# An antibody against a cupin: the interface, mutation by mutation

An aspartate on a loop of the target, next to an arginine, is held by the antibody through both its side chain and its backbone. The target is a cupin type-2 domain-containing protein from a Poribacteria bacterium, and the binder is an antibody Fv.

Target sequence: MPIIHWRDAVTRPRGDDPDGFAKQFVNRDMGATKLQMHVSSISPGKRAHPPHKHVEEEIMYVLSGSGTMQIDEEFTEVGKDSATFLPSWVFHGIENTGDEMLTYMVILEPKREE

Starting Fv: VH: EVQLQQSGPELVQPGASVKISCKTSGYNFNIYTMHWVKQSHGKSLEWIGGILVGKDKPSYKQSFKDKATLTVDKSSSTAYMELNSLTSEDSAVYYCATGEFLYWGQGTLVTVSA VL: DILLTQSPAILSVSPGERVSFSCRASQSVSDDLHWFQQRINGSPRLLIEYASTLQSGIPSRFSGSGSGTDFTLTINSVESEDIADYYCQQLYQKPYTFGSGTKLEIK

Computed backbone of the complex, before any changes:
């Protein structure tokens, strides 16, 4: 089924953020071969995970709240309607440095066999 | 609450077939792939294959293509794995898993008597 | 097939010690490396997804790091309930594969 409402999306809670979560909308277990999409929400002072890098190109789009985007050694404030493109293998992370939930959509290419 | 309830233990003779069920509840069965995993006693886990439930489309590890058959019954939210031509090498615990391996069944012990 | 080599096969530590589990992939798996705990007679339990993302219900003493070919699971201060087998898994390409496992023992 290609249409998933927010209420029906699997919620993956985050272990060190009791109010944090990720809503899974598009991934390999749903048959996706070229795209992944989820929505993350994180509490003030938190991250979904430590900064990291991966081969997949990534887009982050902030839906609400504000935070700090790290790209390599550069730190930039982001807020509602901020879009970030992350090239392959770029070290990156996002932290909620604001005072409300930071909610952002993540789109990336899943690795697939071709 | 997501639950994956597997059928009970099987004691079978060499050459026979067995069909293991994995009955699911608490999530939309049709969205995700159901995976099957083998664990022989004292050994690591081995991915057998997965079935994209919504499209009724299985994929298999090459070594299991002639051993296992994955099917689903959408009306009962139940996945099945049939193992044919059983030998002692097929004695193992078999798991179903879904949600990118977040949710697991309790395991089904298959014992092929000598 | 991507081979995942876990070392050591057995870790024997005292309560409260920091312990690290190694997983090495035969080729890059990006960050598509995941960690599982399996207690005796239990099903595998997802601890860490995508190298470093901690799952809900997993104590914060667990953490993961790495990318490419070399990955580490760390327990900052081991507790007796952590007695289990630990497996890494890659989902980067089919067939999906698991490491051979590391058994954690408490002295």
């Amino acid at each position: 089924m290609p249409i998933i409402h927010w209420r029906d999306a699997v919620t993956r809670p985050r272990g060190d953020d009791p109010d944090g979560f990720a809503k899974q909308f598009v991934n390999r277990d749903m048959g996706a071969t070229k795209l992944q999409m989820h929505v993350s929400s994180i509490s003030p002072g938190k991250r979904a995970h430590p900064p990291h890098k991966h081969v997949e190109e990534e887009i982050m789009y902030v839906l609400s709240g504000s935070g700090t985007m790290q790209i390599d050694e550069e730190f930039t404030e982001v807020g509602k309607d901020s879009a970030t493109f992350l090239p392959s293998w770029v070290f990156h992370g996002i932290e909620n440095t604001g005072d409300e939930m930071l909610t952002y959509m993540v789109i990336l290419e899943p690795k697939r066999e071709e | 609450e997501v639950q994956l309830q597997q059928s009970g233990p099987e004691l079978v003779q060499p050459g026979a077939s067995v069909k293991i069920s994995c009955k699911t509840s608490g999530y939309n069965f049709n969205i995700y792939t159901m995976h099957w995993v083998k664990q022989s006693h004292g050994k690591s886990l081995e991915w057998i294959g997965g079935i994209l439930v919504g499209k009724d489309k299985p994929s298999y590890k090459q070594s299991f293509k002639d051993k296992a058959t994955l099917t689903v019954d959408k009306s009962s939210s139940t996945a099945y794995m049939e193992l044919n031509s059983l030998t002692s090498e097929d004695s193992a615990v078999y798991y179903c898993a879904t949600g990118e391996f977040l949710y697991w069944g309790q395991g089904t012990l298959v014992t092929v008597s000598a | 097939d991507i081979l995942l080599t876990q070392s050591p096969a057995i870790l024997s530590v005292s309560p409260g010690e920091r312990v690290s589990f190694s997983c090495r992939a035969s080729q890059s798996v990006s960050d598509d490396l995941h960690w599982f705990q399996q207690r005796i007679n239990g099903s595998p339990r997802l601890l860490i997804e995508y190298a470093s993302t901690l799952q809900s219900g997993i104590p914060s003493r667990f953490s993961g790091s790495g990318s490419g070919t070399d990955f580490t699971l760390t327990i900052n201060s081991v507790e007796s309930e952590d007695i289990a087998d630990y497996y890494c898994q890659q989902l980067y390409q089919k067939p999906y594969t698991f490491g051979s496992g590391t058994k954690l023992e408490i002295k």

Residues are numbered sequentially along each chain, not by an antibody scheme. All structures and effects here come from a prediction model and may not reflect real binding.

The aspartate is target Asp29, held by heavy-chain Thr33, His35 and Glu100. Beside it, target Arg28 forms salt bridges with heavy-chain Glu100 and light-chain Asp32, while target Arg12 and Arg14 pair with light-chain Glu49. Each step is compared with the baseline, the best design so far.

## Around target Arg12, Arg28 and Asp29

Step 1 makes heavy-chain L102F/light-chain Q27W, and predicted binding is essentially unchanged. Heavy-chain Phe102, in CDR-H3, lies against target Arg12 as the leucine did. Light-chain position 27 has no lasting contact as either residue. The baseline stays.

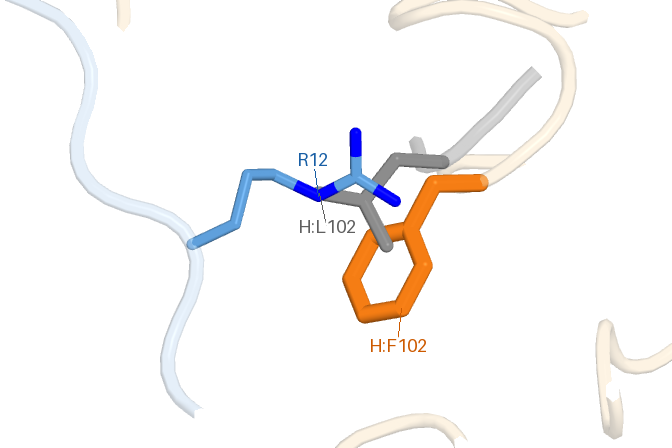
Heavy-chain L102F beside target Arg12, with the old side chain gray, the new one orange and the target blue. Each close-up shows one of several predicted models, with close polar atoms joined by dashes; the discussion ignores those that don't recur across predictions.

In step 2, heavy-chain T33S/light-chain Q93E ranks about level with the baseline and is not kept. Serine preserves the hydroxyl of heavy-chain Thr33 and its hydrogen bonds to the target Asp29 backbone, suggesting that the methyl group is dispensable. Light-chain Glu93 gains contact with target Arg112, without a net benefit.

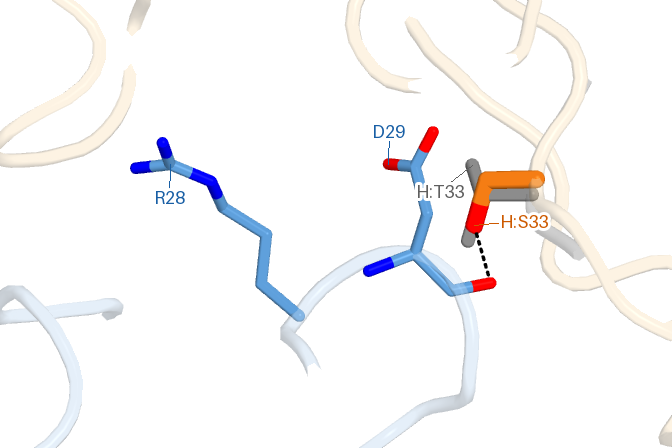
Heavy-chain T33S with target Arg28 and Asp29.

Step 3, heavy-chain N30T/light-chain D32Y, ranks far lower, and the model cannot place the antibody reliably. Heavy-chain Asn30 has no stable contact to lose. Light-chain Asp32, however, pairs with target Arg28, so replacing its charge with a bulky ring is the likelier cause.

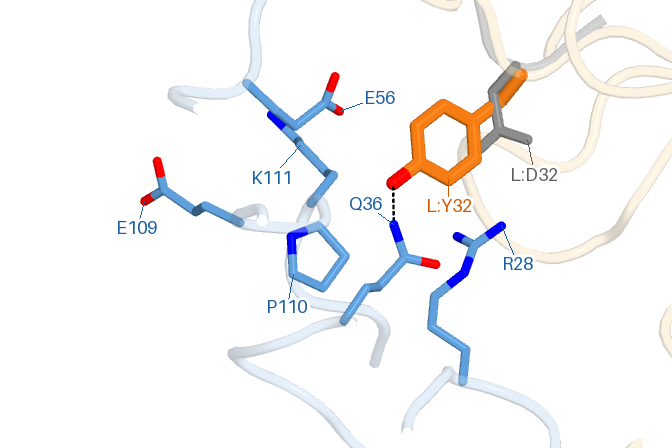
Light-chain D32Y among target Arg28, Glu56 and Lys111.

Step 4 brings heavy-chain E100D/light-chain S30R. Predicted affinity decreases sharply, and the binding mode becomes uncertain. Aspartate keeps the charge of heavy-chain Glu100 but is a carbon shorter, perhaps too short to reach target Arg28. Arginine replaces little light-chain Ser30, which hydrogen-bonds to target Glu56 and the Val55 backbone. Either could be responsible.

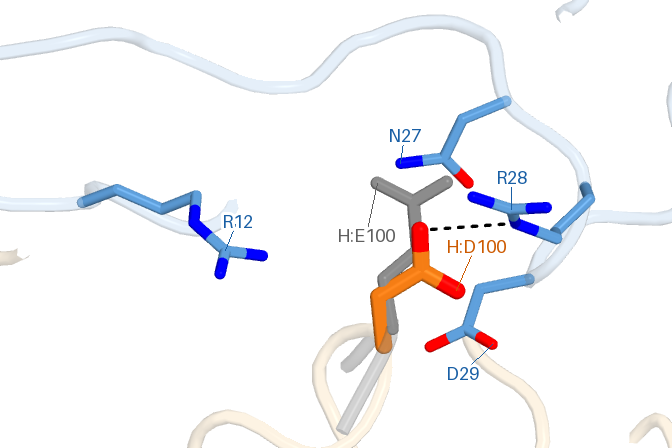
Heavy-chain E100D with target Arg12, Asn27, Arg28 and Asp29.

For step 5, light-chain T53L/Y92E, the predicted effect is strongly negative, with no dependable complex to inspect. In the baseline, light-chain Thr53 only grazes the target, whereas Tyr92 rests against target Lys111. Glutamate might seem a good partner for lysine, but it removes the ring and may bring negative charge near target Glu56.

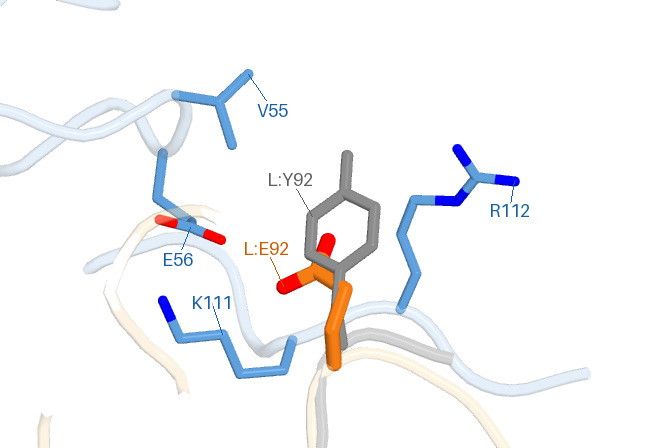
Light-chain Y92E with target Val55, Glu56, Lys111 and Arg112.

Step 6 combines heavy-chain N30T/L102F, which is expected to enhance affinity and becomes the baseline. Heavy-chain Thr30 makes no lasting contact, and Phe102 again meets target Arg12. Light-chain Gln93 gains a backbone hydrogen bond with target Arg112, while light-chain Glu49 loses its bridge to target Arg14. An aromatic face can suit arginine, but L102F brought no gain in step 1, so the contacts leave this result unexplained. Tolerance of N30T does strengthen the case against D32Y in step 3.

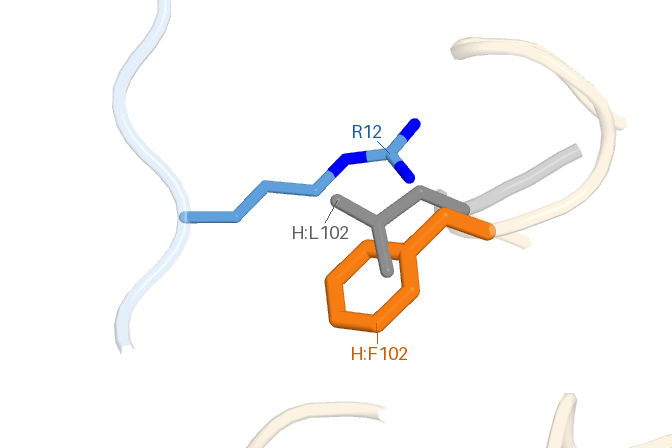
Heavy-chain L102F next to target Arg12.

With heavy-chain T98S/light-chain E49Q in step 7, predicted binding is reduced. Heavy-chain position 98 merely brushes target Asp29 either way. At light-chain framework position 49, glutamine keeps the shape but drops the charge: the salt bridge to target Arg12 disappears, as does light-chain Gln55's hydrogen bond to that arginine. The lost charge probably accounts for the result.

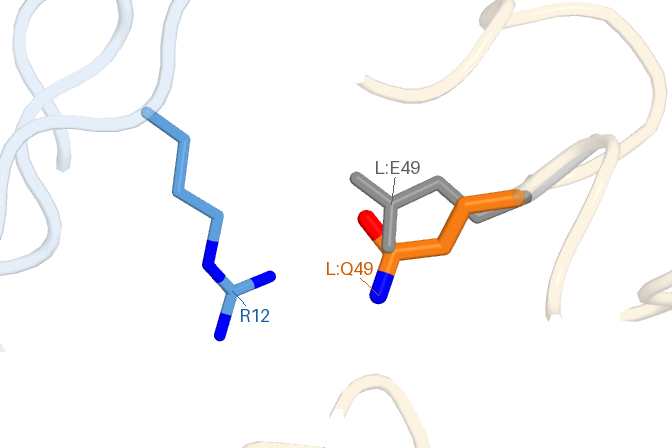
Light-chain E49Q and target Arg12.

## Target Val10 and Met30 beneath the heavy chain

Step 8 introduces heavy-chain G54S/G99I, and predicted affinity increases. Heavy-chain position 54 stays out of steady contact. Heavy-chain Gly99 had only fleeting contacts, but Ile99 sits against target Val10 and hydrogen-bonds through its backbone to target Asp29. Heavy-chain Tyr32 also gains a hydrogen bond to the target Val10 backbone. Burying nonpolar surface is a plausible explanation, although G99I is not tested alone. Both mutations join the baseline.

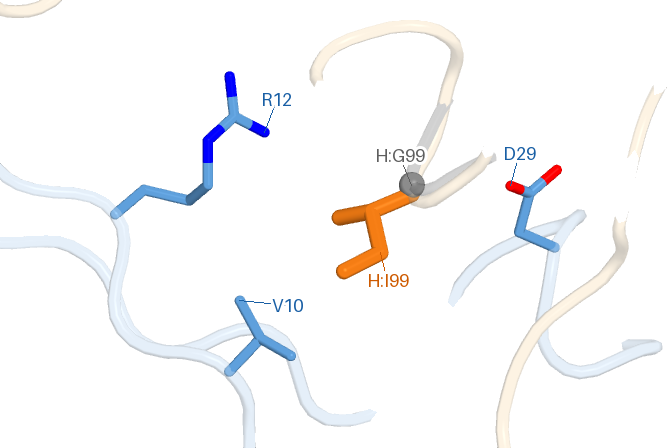
Heavy-chain G99I with target Val10, Arg12 and Asp29.

Step 9, heavy-chain T33H/L52Y, is expected to reduce affinity greatly. Heavy-chain His33 still hydrogen-bonds to target Asp29. Heavy-chain Tyr52 keeps the leucine's contacts with target Met30 and Gly31 and adds a hydrogen bond to the Met30 backbone. Yet the bonds from heavy-chain Tyr32 to target Val10 and light-chain Gln93 to target Arg112 vanish. The larger rings may shift the whole antibody, so that local gains cost contacts elsewhere.

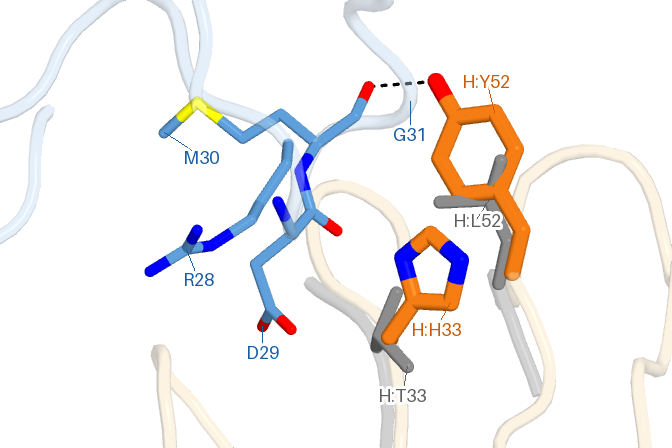
Heavy-chain T33H/L52Y against target Arg28, Asp29, Met30 and Gly31.

## Target His49 to Glu56 along the light chain

In step 10, light-chain S52I/T53P ranks much lower. These CDR-L2 positions still touch target Pro50 and His49, respectively. Heavy-chain Ile31 gains contact with target Asp8, but light-chain Gln55 loses its hydrogen bond to target Arg12. A branched residue followed by proline may distort the loop; the contacts alone hardly explain so large a drop.

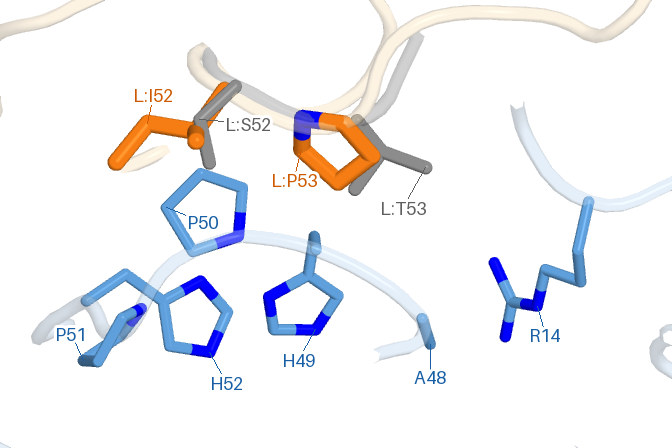
Light-chain S52I/T53P near target Arg14, His49, Pro50 and His52.

Step 11 makes heavy-chain Y32T/T33D/light-chain S30T/Y50N. The predicted effect is strongly negative, and the model settles on no trustworthy arrangement. The heavy chain loses the ring covering target Val10 and Met30, and puts an acid beside target Asp29. The light chain loses the tyrosine that hydrogen-bonds to target Arg28 and adds a methyl near target Val55. Blame cannot be assigned to any one change.

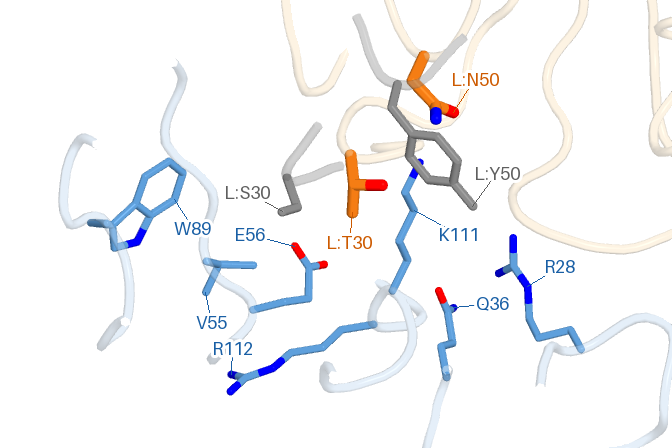
Light-chain S30T/Y50N with target Arg28, Val55, Glu56 and Lys111.

Predicted affinity decreases in step 12, heavy-chain S54G/light-chain S52L. The first mutation restores a glycine with no lasting contact. Light-chain Leu52 reaches target His52 as well as Pro50, and heavy-chain Glu100 gains a bridge to target Arg12. However, light-chain Tyr50, Thr53 and Gln55 lose interactions with target Arg28, His49 and Arg12, respectively. As in step 10, extra bulk at light-chain position 52 may displace its neighbors.

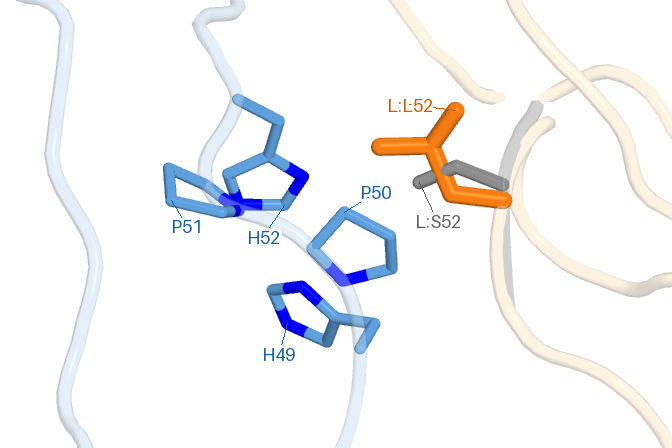
Light-chain S52L beside target His49, Pro50 and His52.

In step 13, heavy-chain Y32F/light-chain D31S/Y50M/S52Y, predicted binding is greatly reduced. Heavy-chain Phe32 retains nonpolar contact but lacks the hydroxyl that bonded to the target Val10 backbone. Light-chain Ser31 trades the aspartate's salt bridge with target Lys111 for a hydrogen bond to the target Lys53 backbone. Light-chain Met50 loses the hydrogen bond to target Arg28, and light-chain Tyr52 meets target His52 instead of Pro50. Backbone bonds to target Arg112 also go, so the polar losses may be cumulative.

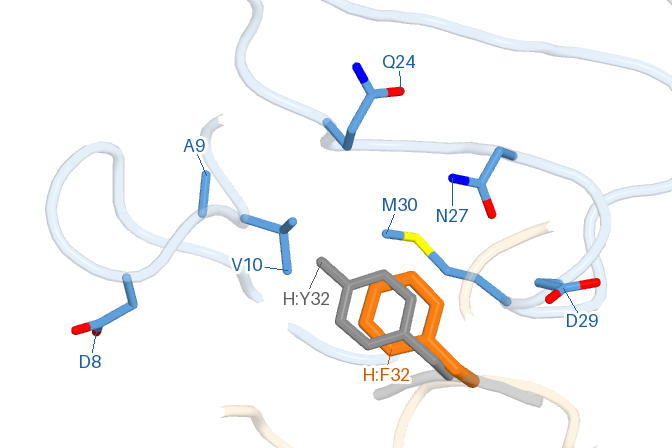
Heavy-chain Y32F among target Val10, Asp29 and Met30.

## The target's C-terminal tail and the Asp29 loop

Step 14, heavy-chain F102Q/light-chain Y92W, ranks lower. Heavy-chain Gln102 adds a hydrogen bond to target Arg12, and light-chain Trp92 spreads over target Val55, Lys111 and Arg112. But light-chain positions 92 and 93 lose their backbone hydrogen bonds with target Arg112, and light-chain Gln55 loses its bond to target Arg12. Broader side-chain contact apparently does not compensate.

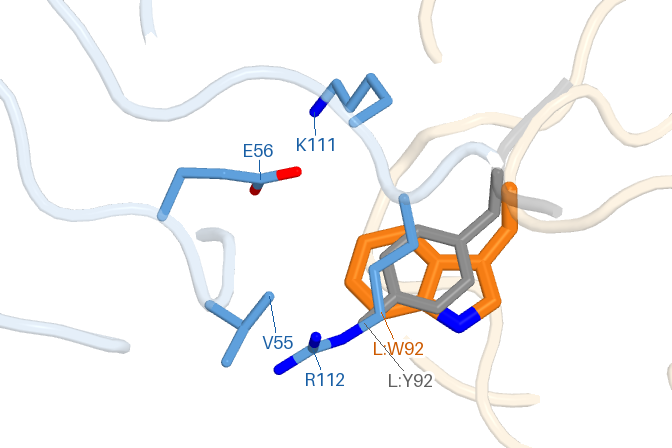
Light-chain Y92W with target Val55, Glu56, Lys111 and Arg112.

Step 15 applies heavy-chain T33I/light-chain Y96F, and predicted affinity falls steeply. Each mutation removes a hydroxyl. Heavy-chain Ile33 keeps the backbone pairing with target Asp29 but loses the side-chain hydrogen bond, and light-chain Phe96 cannot bond to target Glu113 as tyrosine did. Heavy-chain Tyr32's bond to target Val10 also disappears. Leaving polar groups without partners is the likely cost.

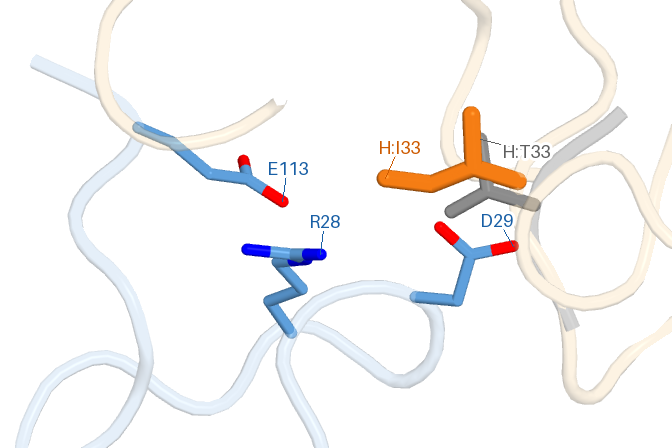
Heavy-chain T33I with target Arg28, Asp29 and Glu113.

Step 16 makes heavy-chain Y103T/light-chain Q27W/L54A/K94L. Predicted binding is improved, and this becomes the baseline. Heavy-chain position 103 has no stable contact before or after, and light-chain Trp27 just skims target Arg112. Light-chain Ala54 forms a backbone hydrogen bond with target Gly15, which the leucine only grazed in the previous baseline. Light-chain Leu94 gives up the lysine's salt bridge to target Glu113.

The surrounding network shifts too. Target Lys111 switches from light-chain Asp31 to Asp32. Target Arg28 loses its bridge to heavy-chain Glu100 but gains a bond to the light-chain Tyr92 backbone. Heavy-chain Ile31 reaches target Asp8, while heavy-chain Ile99 loses its bond to target Asp29. No single mutation can be credited.

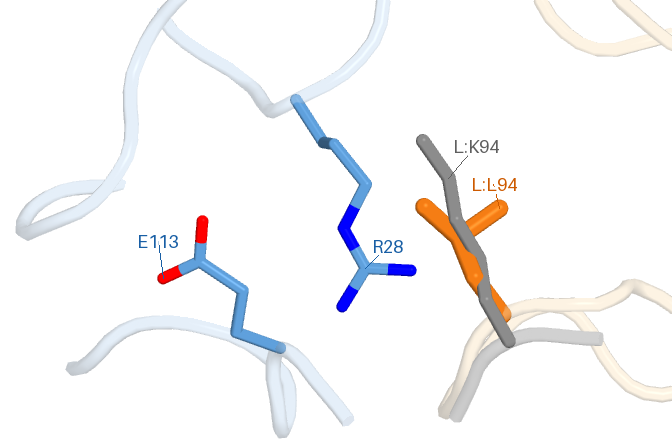
Light-chain K94L near target Arg28 and Glu113.

In step 17, heavy-chain Y27I/T33H ranks far lower, and the antibody's placement is unreliable. Heavy-chain Tyr27 hardly reaches target Val10, though it may support the shape of CDR-H1. Histidine at heavy-chain position 33 also featured in step 9, suggesting that its ring crowds target Asp29.

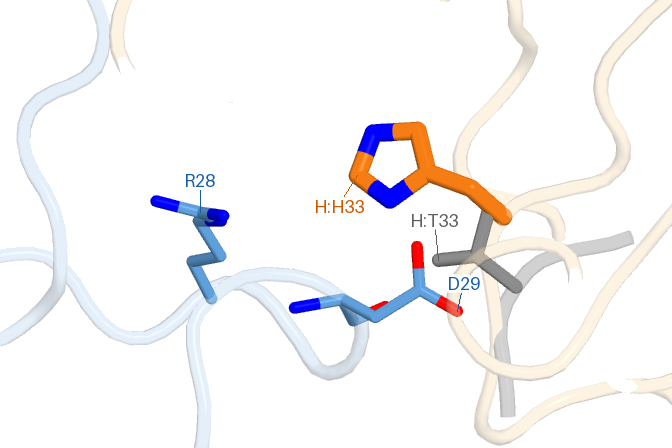
Heavy-chain T33H beside target Arg28 and Asp29.

## The rim of the site

Step 18, heavy-chain L52E/light-chain S30I/E49Q/A54E, is expected to reduce affinity severely and yields no credible binding mode. Heavy-chain Glu52 brings charge to a nonpolar contact with target Met30. In the light chain, Ile30 lacks the hydroxyl that bonds to target Val55 and Glu56, Gln49 cannot form salt bridges with target Arg12 and Arg14, and Glu54 adds bulk near target Gly15. Any of these could contribute.

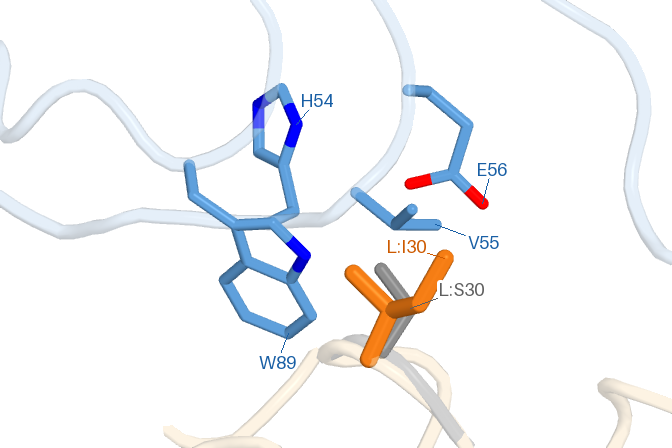
Light-chain S30I, laid onto the earlier design's pose, with target His54, Val55, Glu56 and Trp89.

## What the target asks of a binder

The best design is the one from step 16, which ranks far higher than the start and has a confidently predicted interface. It carries heavy-chain N30T/G54S/G99I/L102F/Y103T and light-chain Q27W/L54A/K94L.

Final Fv: VH: EVQLQQSGPELVQPGASVKISCKTSGYNFTIYTMHWVKQSHGKSLEWIGGILVSKDKPSYKQSFKDKATLTVDKSSSTAYMELNSLTSEDSAVYYCATIEFFTWGQGTLVTVSA VL: DILLTQSPAILSVSPGERVSFSCRASWSVSDDLHWFQQRINGSPRLLIEYASTAQSGIPSRFSGSGSGTDFTLTINSVESEDIADYYCQQLYQLPYTFGSGTKLEIK

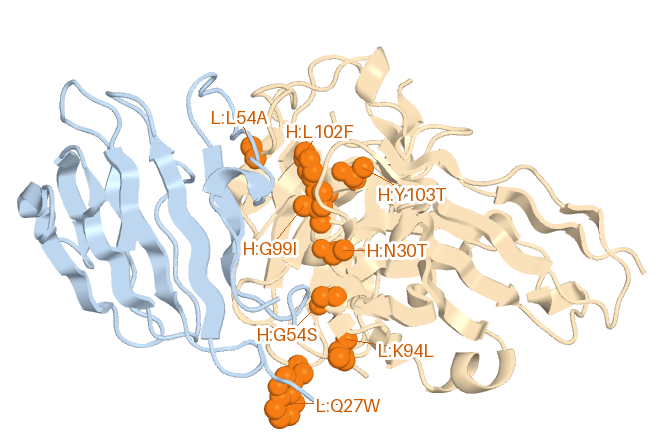
The final complex, with the target pale blue, the binder pale orange and side chains that differ from the start as orange spheres.

Since mutations always come in groups, preferences at single positions are inferences. Around target Asp29, the predictions favor a small hydroxyl residue at heavy-chain position 33, threonine or serine, with heavy-chain His35 as a further hydrogen-bond partner. Target Val10 and Met30 suit nonpolar cover from heavy-chain Ile31, Tyr32, Leu52 and Ile99, with the tyrosine's hydroxyl retained.

The target's basic residues call for well-placed acids: light-chain Glu49 for target Arg12 and Arg14, heavy-chain Glu100 for target Arg12, and light-chain Asp32 for target Lys111. Heavy-chain Phe102 and light-chain Gln55 also engage target Arg12. Light-chain Tyr50 and Tyr92 meet target Lys111, and the Tyr92 backbone bonds to target Arg28 and Arg112. Small residues suit light-chain positions 30, 52 and 54, facing target Val55, Pro50 and Gly15.

The predictions disfavor bulk at heavy-chain position 33 or light-chain position 52, neutralizing light-chain Asp32 or Glu49, and stripping hydroxyls that bond to the target. They give little reward for an added contact when existing hydrogen bonds are lost along with it.